# Editing a helical minibinder against V-type ATP synthase subunit F

The binder covered a largely hydrophobic surface of V-type ATP synthase subunit F from Anaerolineae, where several strands lay beside a short helix, with polar groups around the rim. All structures and binding outcomes described here were predicted by computation, and none was measured.

Target sequence: MGRLMVITTPDLVSGFQLAGVETFAVEDVEAAEEVLQQLLTGGEASLIVVQRALLEAMNPRLQRQAEASYQPVVMAIPGGLPTLTRGERRRHVSALLRRAIGFQITFGGEQPTGSK

Starting binder: SKEQLEHRQMVQIFNFFKDKILEGADEMASLNPKEGDASAQYKDDAIDIMDDAKKAKTYEEAANLFSEMLAVAQSLYKRLMRVKAEAAAN

Modelled complex:
């Protein structure tokens, strides 16, 4: 597999620093877009983790490119900017969890990968 | 099959971060035994989050749990750096 790379705001960098993960600290959405575009085409990453708030604020074409990507896979995390994701957009994560049993059956045709 | 790939990578990421938290917590306790209770709590939190992540049924559930794991790592990192600085000053 390629490498895990992170695009995040400076306030979250320390958690990724504990793990020694290559982290791109960005100050705004425009910087995040530039880094993501480079990582999507650079061939070094197999997984990119991006704050959801940053990803959701990007231009729609880039968002669709990230969602469609298999190499690297782009994973959004919900931390960082909580005010952008409350209310309507979330549609209450708990409601999604109530339906999750059906989704797990769809995903879990094989046994999950074990932990180390 | 993108969903299966994401699931496998997500589990690997959780394990990777859990292991890094366990290592950092052990380092903190070795530098200052008074941090032993805090070290144990960071380890318990990481293990609990990992256990929940194994039960996660959706990408959204796993992403929220990863945010929690990251918060634990971030808190530990800041505390560990302080403990390291204090140890170096003595």
């Amino acid at each position: 597999m390629g490498r895990l790379m992170v695009i995040t705001t400076p306030d979250l960098v320390s958690g990724f620093q504990l793990a020694g993960v290559e982290t791109f600290a960005v100050e705004d959405v425009e910087a995040a877009e530039e880094v993501l575009q480079q990582l999507l085409t650079g061939g070094e990453a197999s997984l990119i983790v991006v704050q959801r708030a940053l990803l959701e604020a990007m231009n729609p074409r880039l968002q669709r490119q990230a969602e469609a990507s298999y190499q690297p896979v782009v994973m959004a995390i919900p931390g960082g900017l909580p005010t952008l994701t409350r209310g309507e957009r979330r549609r209450h994560v708990s409601a999604l969890l109530r339906r999750a049993i059906g989704f797990q059956i769809t995903f879990g045709g094989e046994q999950p990968t074990g932990s180390k | 099959s993108k969903e299966q790939l994401e699931h496998r990578q997500m589990v690997q990421i959780f394990n990777f971060f859990k292991d890094k938290i366990l290592e950092g917590a052990d380092e903190m306790a070795s530098l200052n035994p008074k941090e032993g209770d805090a070290s144990a709590q960071y380890k318990d939190d990481a293990i609990d989050i990992m256990d929940d992540a194994k039960k996660a049924k959706t990408y959204e559930e796993a992403a929220n749990l990863f945010s929690e794991m990251l918060a634990v790592a971030q808190s530990l990192y800041k505390r560990l750096m302080r403990v390291k600085a204090e140890a170096a000053a003595n």

The 90-residue binder initially met this surface with helices 1 and 3. Each design was made from the best one so far, called the parent sequence, and compared with it.

## Design 1: K57V

Binder K57, in a loop, had no stable target contact. The edit was predicted to be neutral and was not kept. The pose shifted, but valine only grazed target A100, probably burying too little surface to matter.

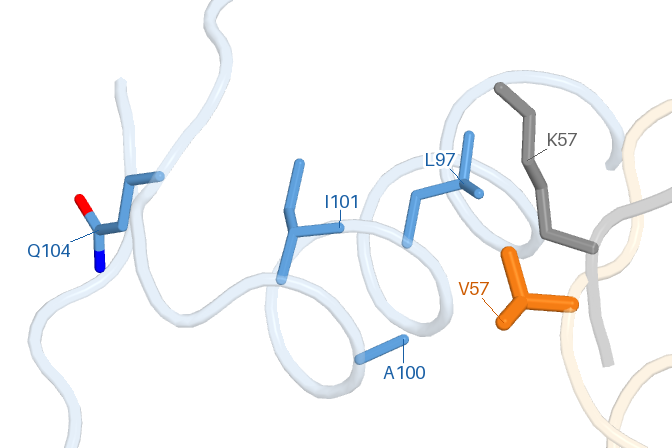
K57V near target L97, A100, I101 and Q104, with the old side chain gray, the new one orange and target residues blue. These views use one predicted model apiece and draw its polar contacts as dashes; the discussion ignores those that don't recur across predictions.

## Design 2: K54R

On binder helix 2, K54 did not engage the target. Computed binding stayed about level, leaving the parent sequence in place. Arginine kept the positive charge and likewise found no lasting partner.

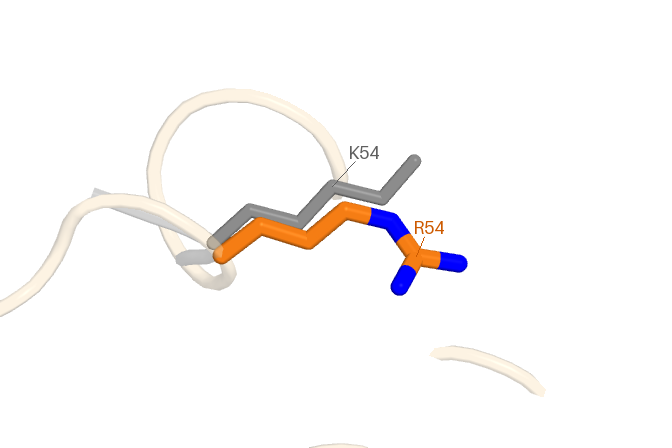
K54R, with the old binder overlaid on the new pose and no target residue near enough to draw.

## Design 3: F17L/K57F/L70I

Binder F17 (helix 1) lay against target F16, A19 and V21, and binder L70 (helix 3) against target G15 and F16; the loop's K57 had no partner. The predicted effect was negative, and the edits were dropped. No reliable pose emerged, so the new contacts were unknown. Reshaping two hydrophobic interface residues may have spoiled the fit.

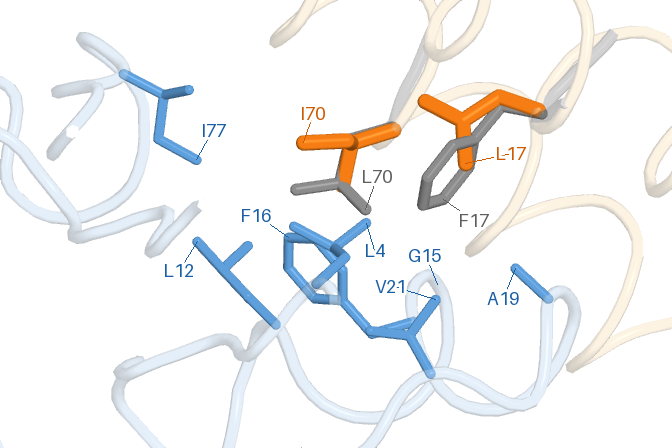
F17L and L70I overlaid on the earlier pose, near target L4, G15, F16, A19 and V21.

## Design 4: Q9L/Q74N/Y77Q

Q9 on binder helix 1 brushed target L47 and V73. On helix 3, Q74 hydrogen-bonded to target S14 and the D11 backbone while touching L12 and G15, and binder Y77 covered target S14, Q17 and L18. Computed binding went up sharply, making this the parent sequence.

In a shifted pose, L9 nestled against target L47, V73 and M75. N74 hydrogen-bonded to the target backbone at D11, S14 and G15, while Q77 still touched target S14 and L18. Leucine plausibly suited the nonpolar strands, and asparagine's shorter amide the exposed backbone, but their contributions could not be separated.

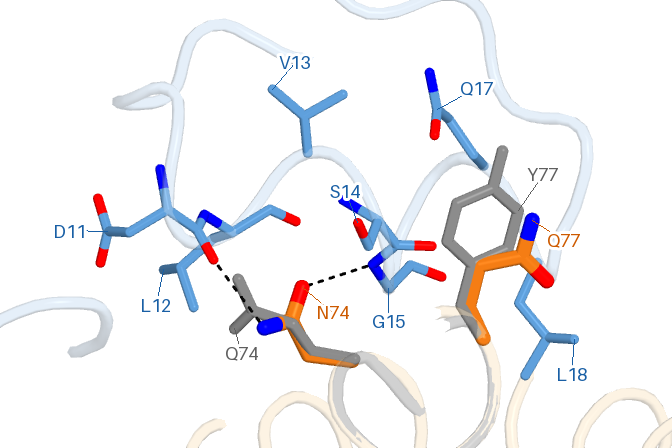
Q74N and Y77Q near target D11, S14, G15 and L18, with the old binder overlaid on the new pose.

## Design 5: K2R

At the start of binder helix 1, K2 hydrogen-bonded to the target backbone at E67, S69 and Y70 and leaned on Y70. The predicted effect was neutral, so lysine stayed. Arginine bonded to the backbone of target E67, S69 and V74, apparently an even trade.

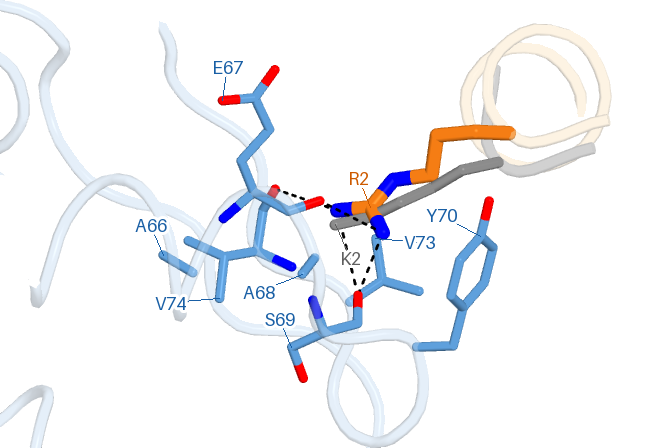
K2R beside target E67, S69, Y70 and V74.

## Design 6: E6M

Binder E6, on helix 1, only skimmed target V73, V74 and M75. This edit was predicted to be beneficial and was carried forward. Methionine settled against target V73 and M75, a greasy patch that probably suited it better than a carboxylate. The pose also moved, adding a salt bridge from binder D52 to target R89 and packing against target V93 and L96.

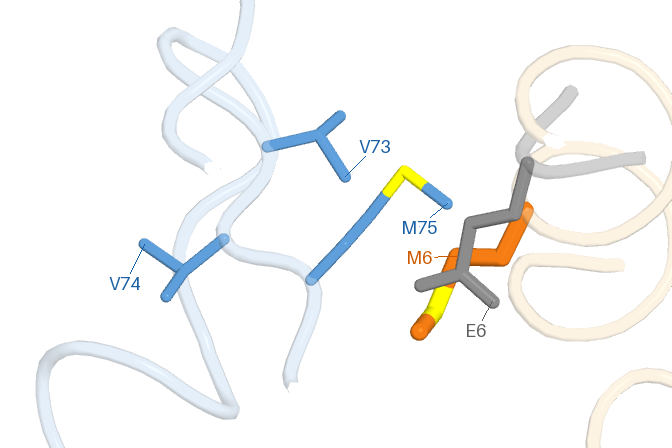
E6M beside target V73, V74 and M75.

## Design 7: H7N/Q41E/S75D

Binder H7 (helix 1) had no regular partner, Q41 (helix 2) touched target H92, and S75 (helix 3) touched target L96. Computed binding went down steeply, and the parent sequence stood. N7 reached target I105 and T106, but E41 and D75 both lost contact. Charge may have been unwelcome at these sites, particularly beside a leucine, though no edit was isolated here.

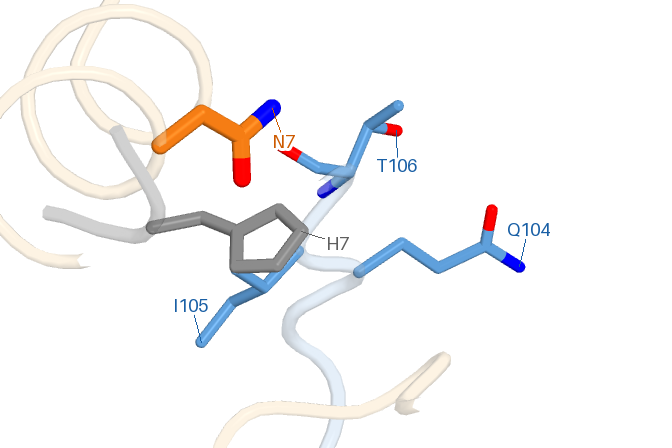
H7N near target Q104, I105 and T106, with the old binder overlaid on the new pose.

## Design 8: Q41E

Binder Q41, which rested on target H92, was now changed alone. The predicted effect was negative, so glutamine remained. Glutamate left H92 and only grazed target R86, and the salt bridge from binder D52 to target R89 disappeared. The added charge may have drawn helix 2 into a poorer position.

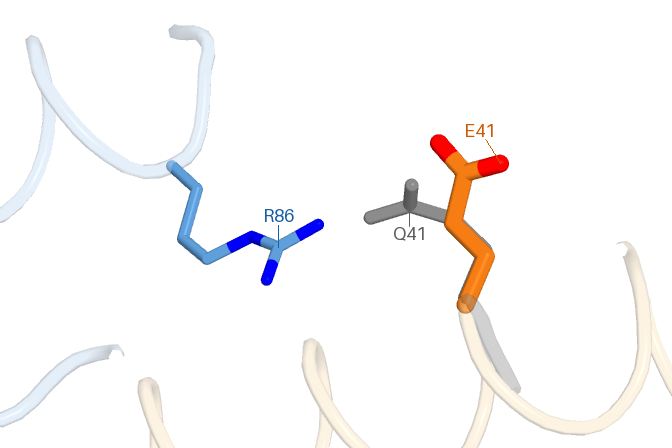
Q41E near target R86, with the old binder overlaid on the new pose.

## Design 9: I13V

I13, on binder helix 1, sat against target L47. The edit was predicted to be strongly deleterious and was discarded. Valine scarcely reached L47, and binder L9 lost target M75. Removing a single carbon likely left the hydrophobic interface underfilled.

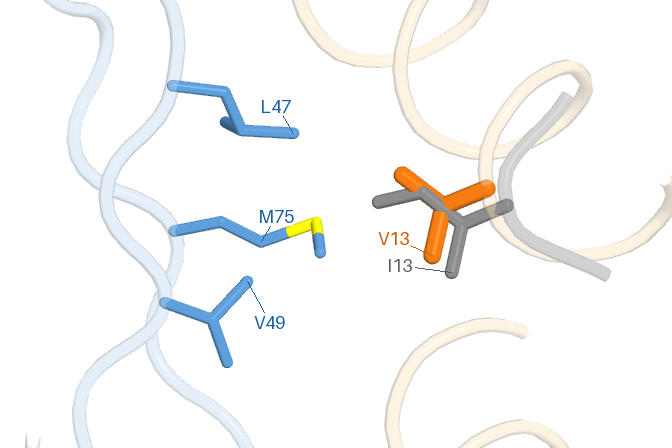
I13V near target L47, V49 and M75.

## Design 10: Q41E/Y59F/S75D

Binder Q41 and S75 touched target H92 and L96, respectively. Y59, on helix 3, lay on target M75 and hydrogen-bonded to the A76 backbone. Computed binding went down, and the set was dropped. E41 and D75 again disengaged, while F59 made only glancing contacts. Q41E had been unfavorable alone and might have explained this result too.

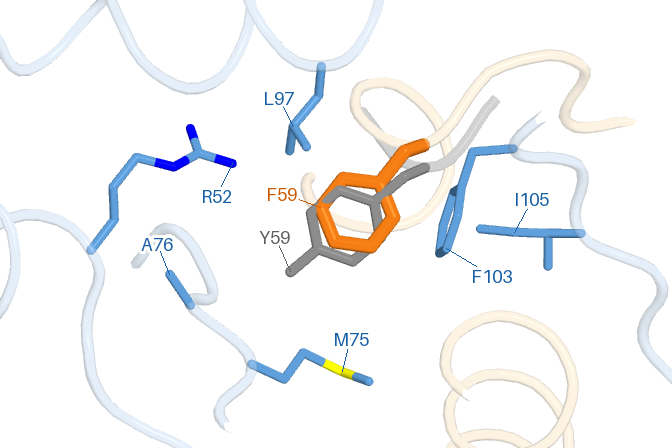
Y59F near target M75, A76 and I105, with the old binder overlaid on the new pose.

## Design 11: E3D/F16M/Y59F

On binder helix 1, E3 had no stable contact and F16 touched target A19; binder Y59 engaged target M75 and A76. The predicted effect was positive, and all three edits entered the parent sequence.

D3 remained unengaged, M16 brushed target L4, A19 and V21, and F59 kept target M75 without the hydrogen bond. As the pose shifted, binder K20 gained target L18 while other contacts were lost. These changes did not clearly explain the gain.

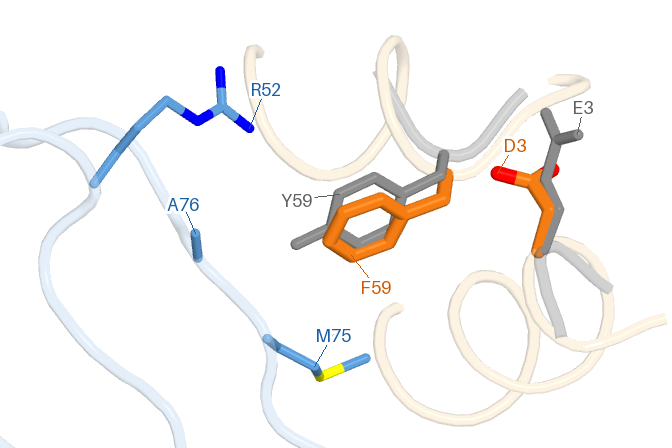
Y59F and E3D, with target R52, M75 and A76 drawn and the old binder overlaid on the new pose.

## Design 12: A29E

Binder A29, on helix 1, lay outside the interface. Computed binding hardly moved, and alanine was retained. Glutamate found no partner either, which probably made its charge harmless.

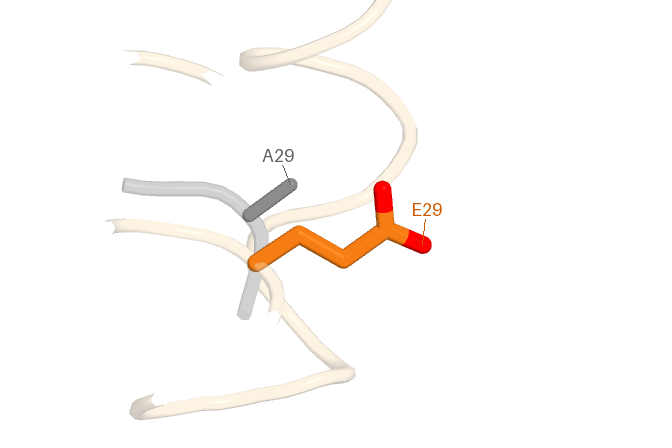
A29E, with no target residue near enough to draw.

## Design 13: I13L/G24F/K54V

Binder I13 contacted target L47, whereas G24 (helix 1) and K54 (helix 2) had no lasting partners. The predicted effect was strongly negative, and none of the edits was kept. L13 met target L4 instead of L47, F24 reached target L18, and V54 stayed unengaged. Together with I13V, this suggested that isoleucine's shape mattered, although the accompanying edits could have contributed.

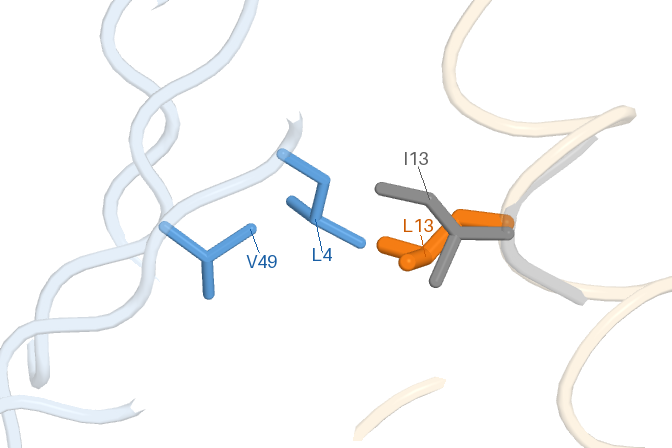
I13L near target L4 and V49, with the old binder overlaid on the new pose.

## Design 14: F14T

F14, on binder helix 1, made no persistent target contact. The edit was predicted to be beneficial and joined the parent sequence. Threonine made none either, but binder M10 gained target M75 and I77, and binder I13 gained target L4. The effect was presumably indirect, with the smaller side chain letting helix 1 seat differently.

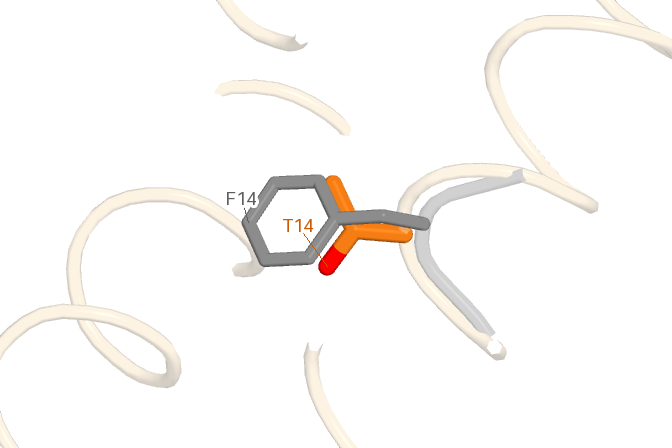
F14T, with no target residue close enough to show.

## Design 15: F66N

On binder helix 3, F66 pressed against target F16 and I77. Computed binding went down, so phenylalanine stayed. Asparagine only brushed target I77, and binder F17 lost target V21. A small polar amide was probably a poor substitute for a ring on this nonpolar patch.

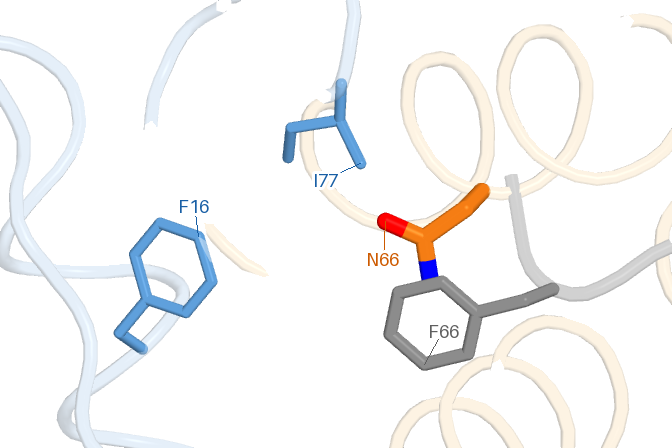
F66N beside target F16 and I77.

## Design 16: I49Y

Binder I49, on helix 2, rested against target R89. The edit was predicted to be neutral and was not adopted. Tyrosine touched R89 only lightly in a shifted pose, suggesting that close packing there was dispensable.

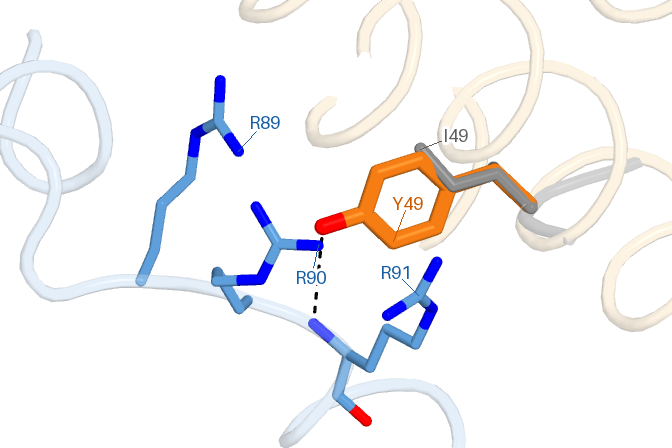
I49Y near target R89, R90 and R91, with the old binder overlaid on the new pose.

## What this target wants from a binder

Design 14 was the best overall, carrying E3D/E6M/Q9L/F14T/F16M/Y59F/Q74N/Y77Q. Its predicted binding was far better than the starting binder's, and its interface was modelled with confidence.

Final binder: SKDQLMHRLMVQITNMFKDKILEGADEMASLNPKEGDASAQYKDDAIDIMDDAKKAKTFEEAANLFSEMLAVANSLQKRLMRVKAEAAAN

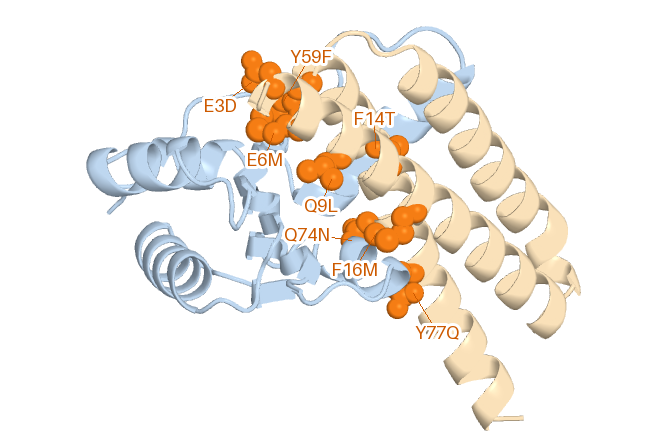
The final complex, with the target pale blue, the binder pale orange and side chains that differ from the start as orange spheres.

The predictions favored a hydrophobic face on binder helix 1, with M6, L9, M10 and I13 covering target L4, L47, V73, M75 and I77, and threonine over phenylalanine at neighboring position 14. They also favored bulky nonpolar side chains around target F16: binder F66 and, less certainly, F17 and L70.

Polar contacts bordered this core. Binder K2 and N74 hydrogen-bonded to the target backbone, though N74 was tested only alongside other edits. Acidic binder residues formed salt bridges in the final model, E60 with target R52, and D52 and E68 with target R89 and R90, but these positions were never varied.

The predictions argued against shortening binder I13, putting a small polar residue at 66, or placing glutamate at 41. Leucine at 13 and aspartate at 75 were also suspect, though both were seen only in combinations.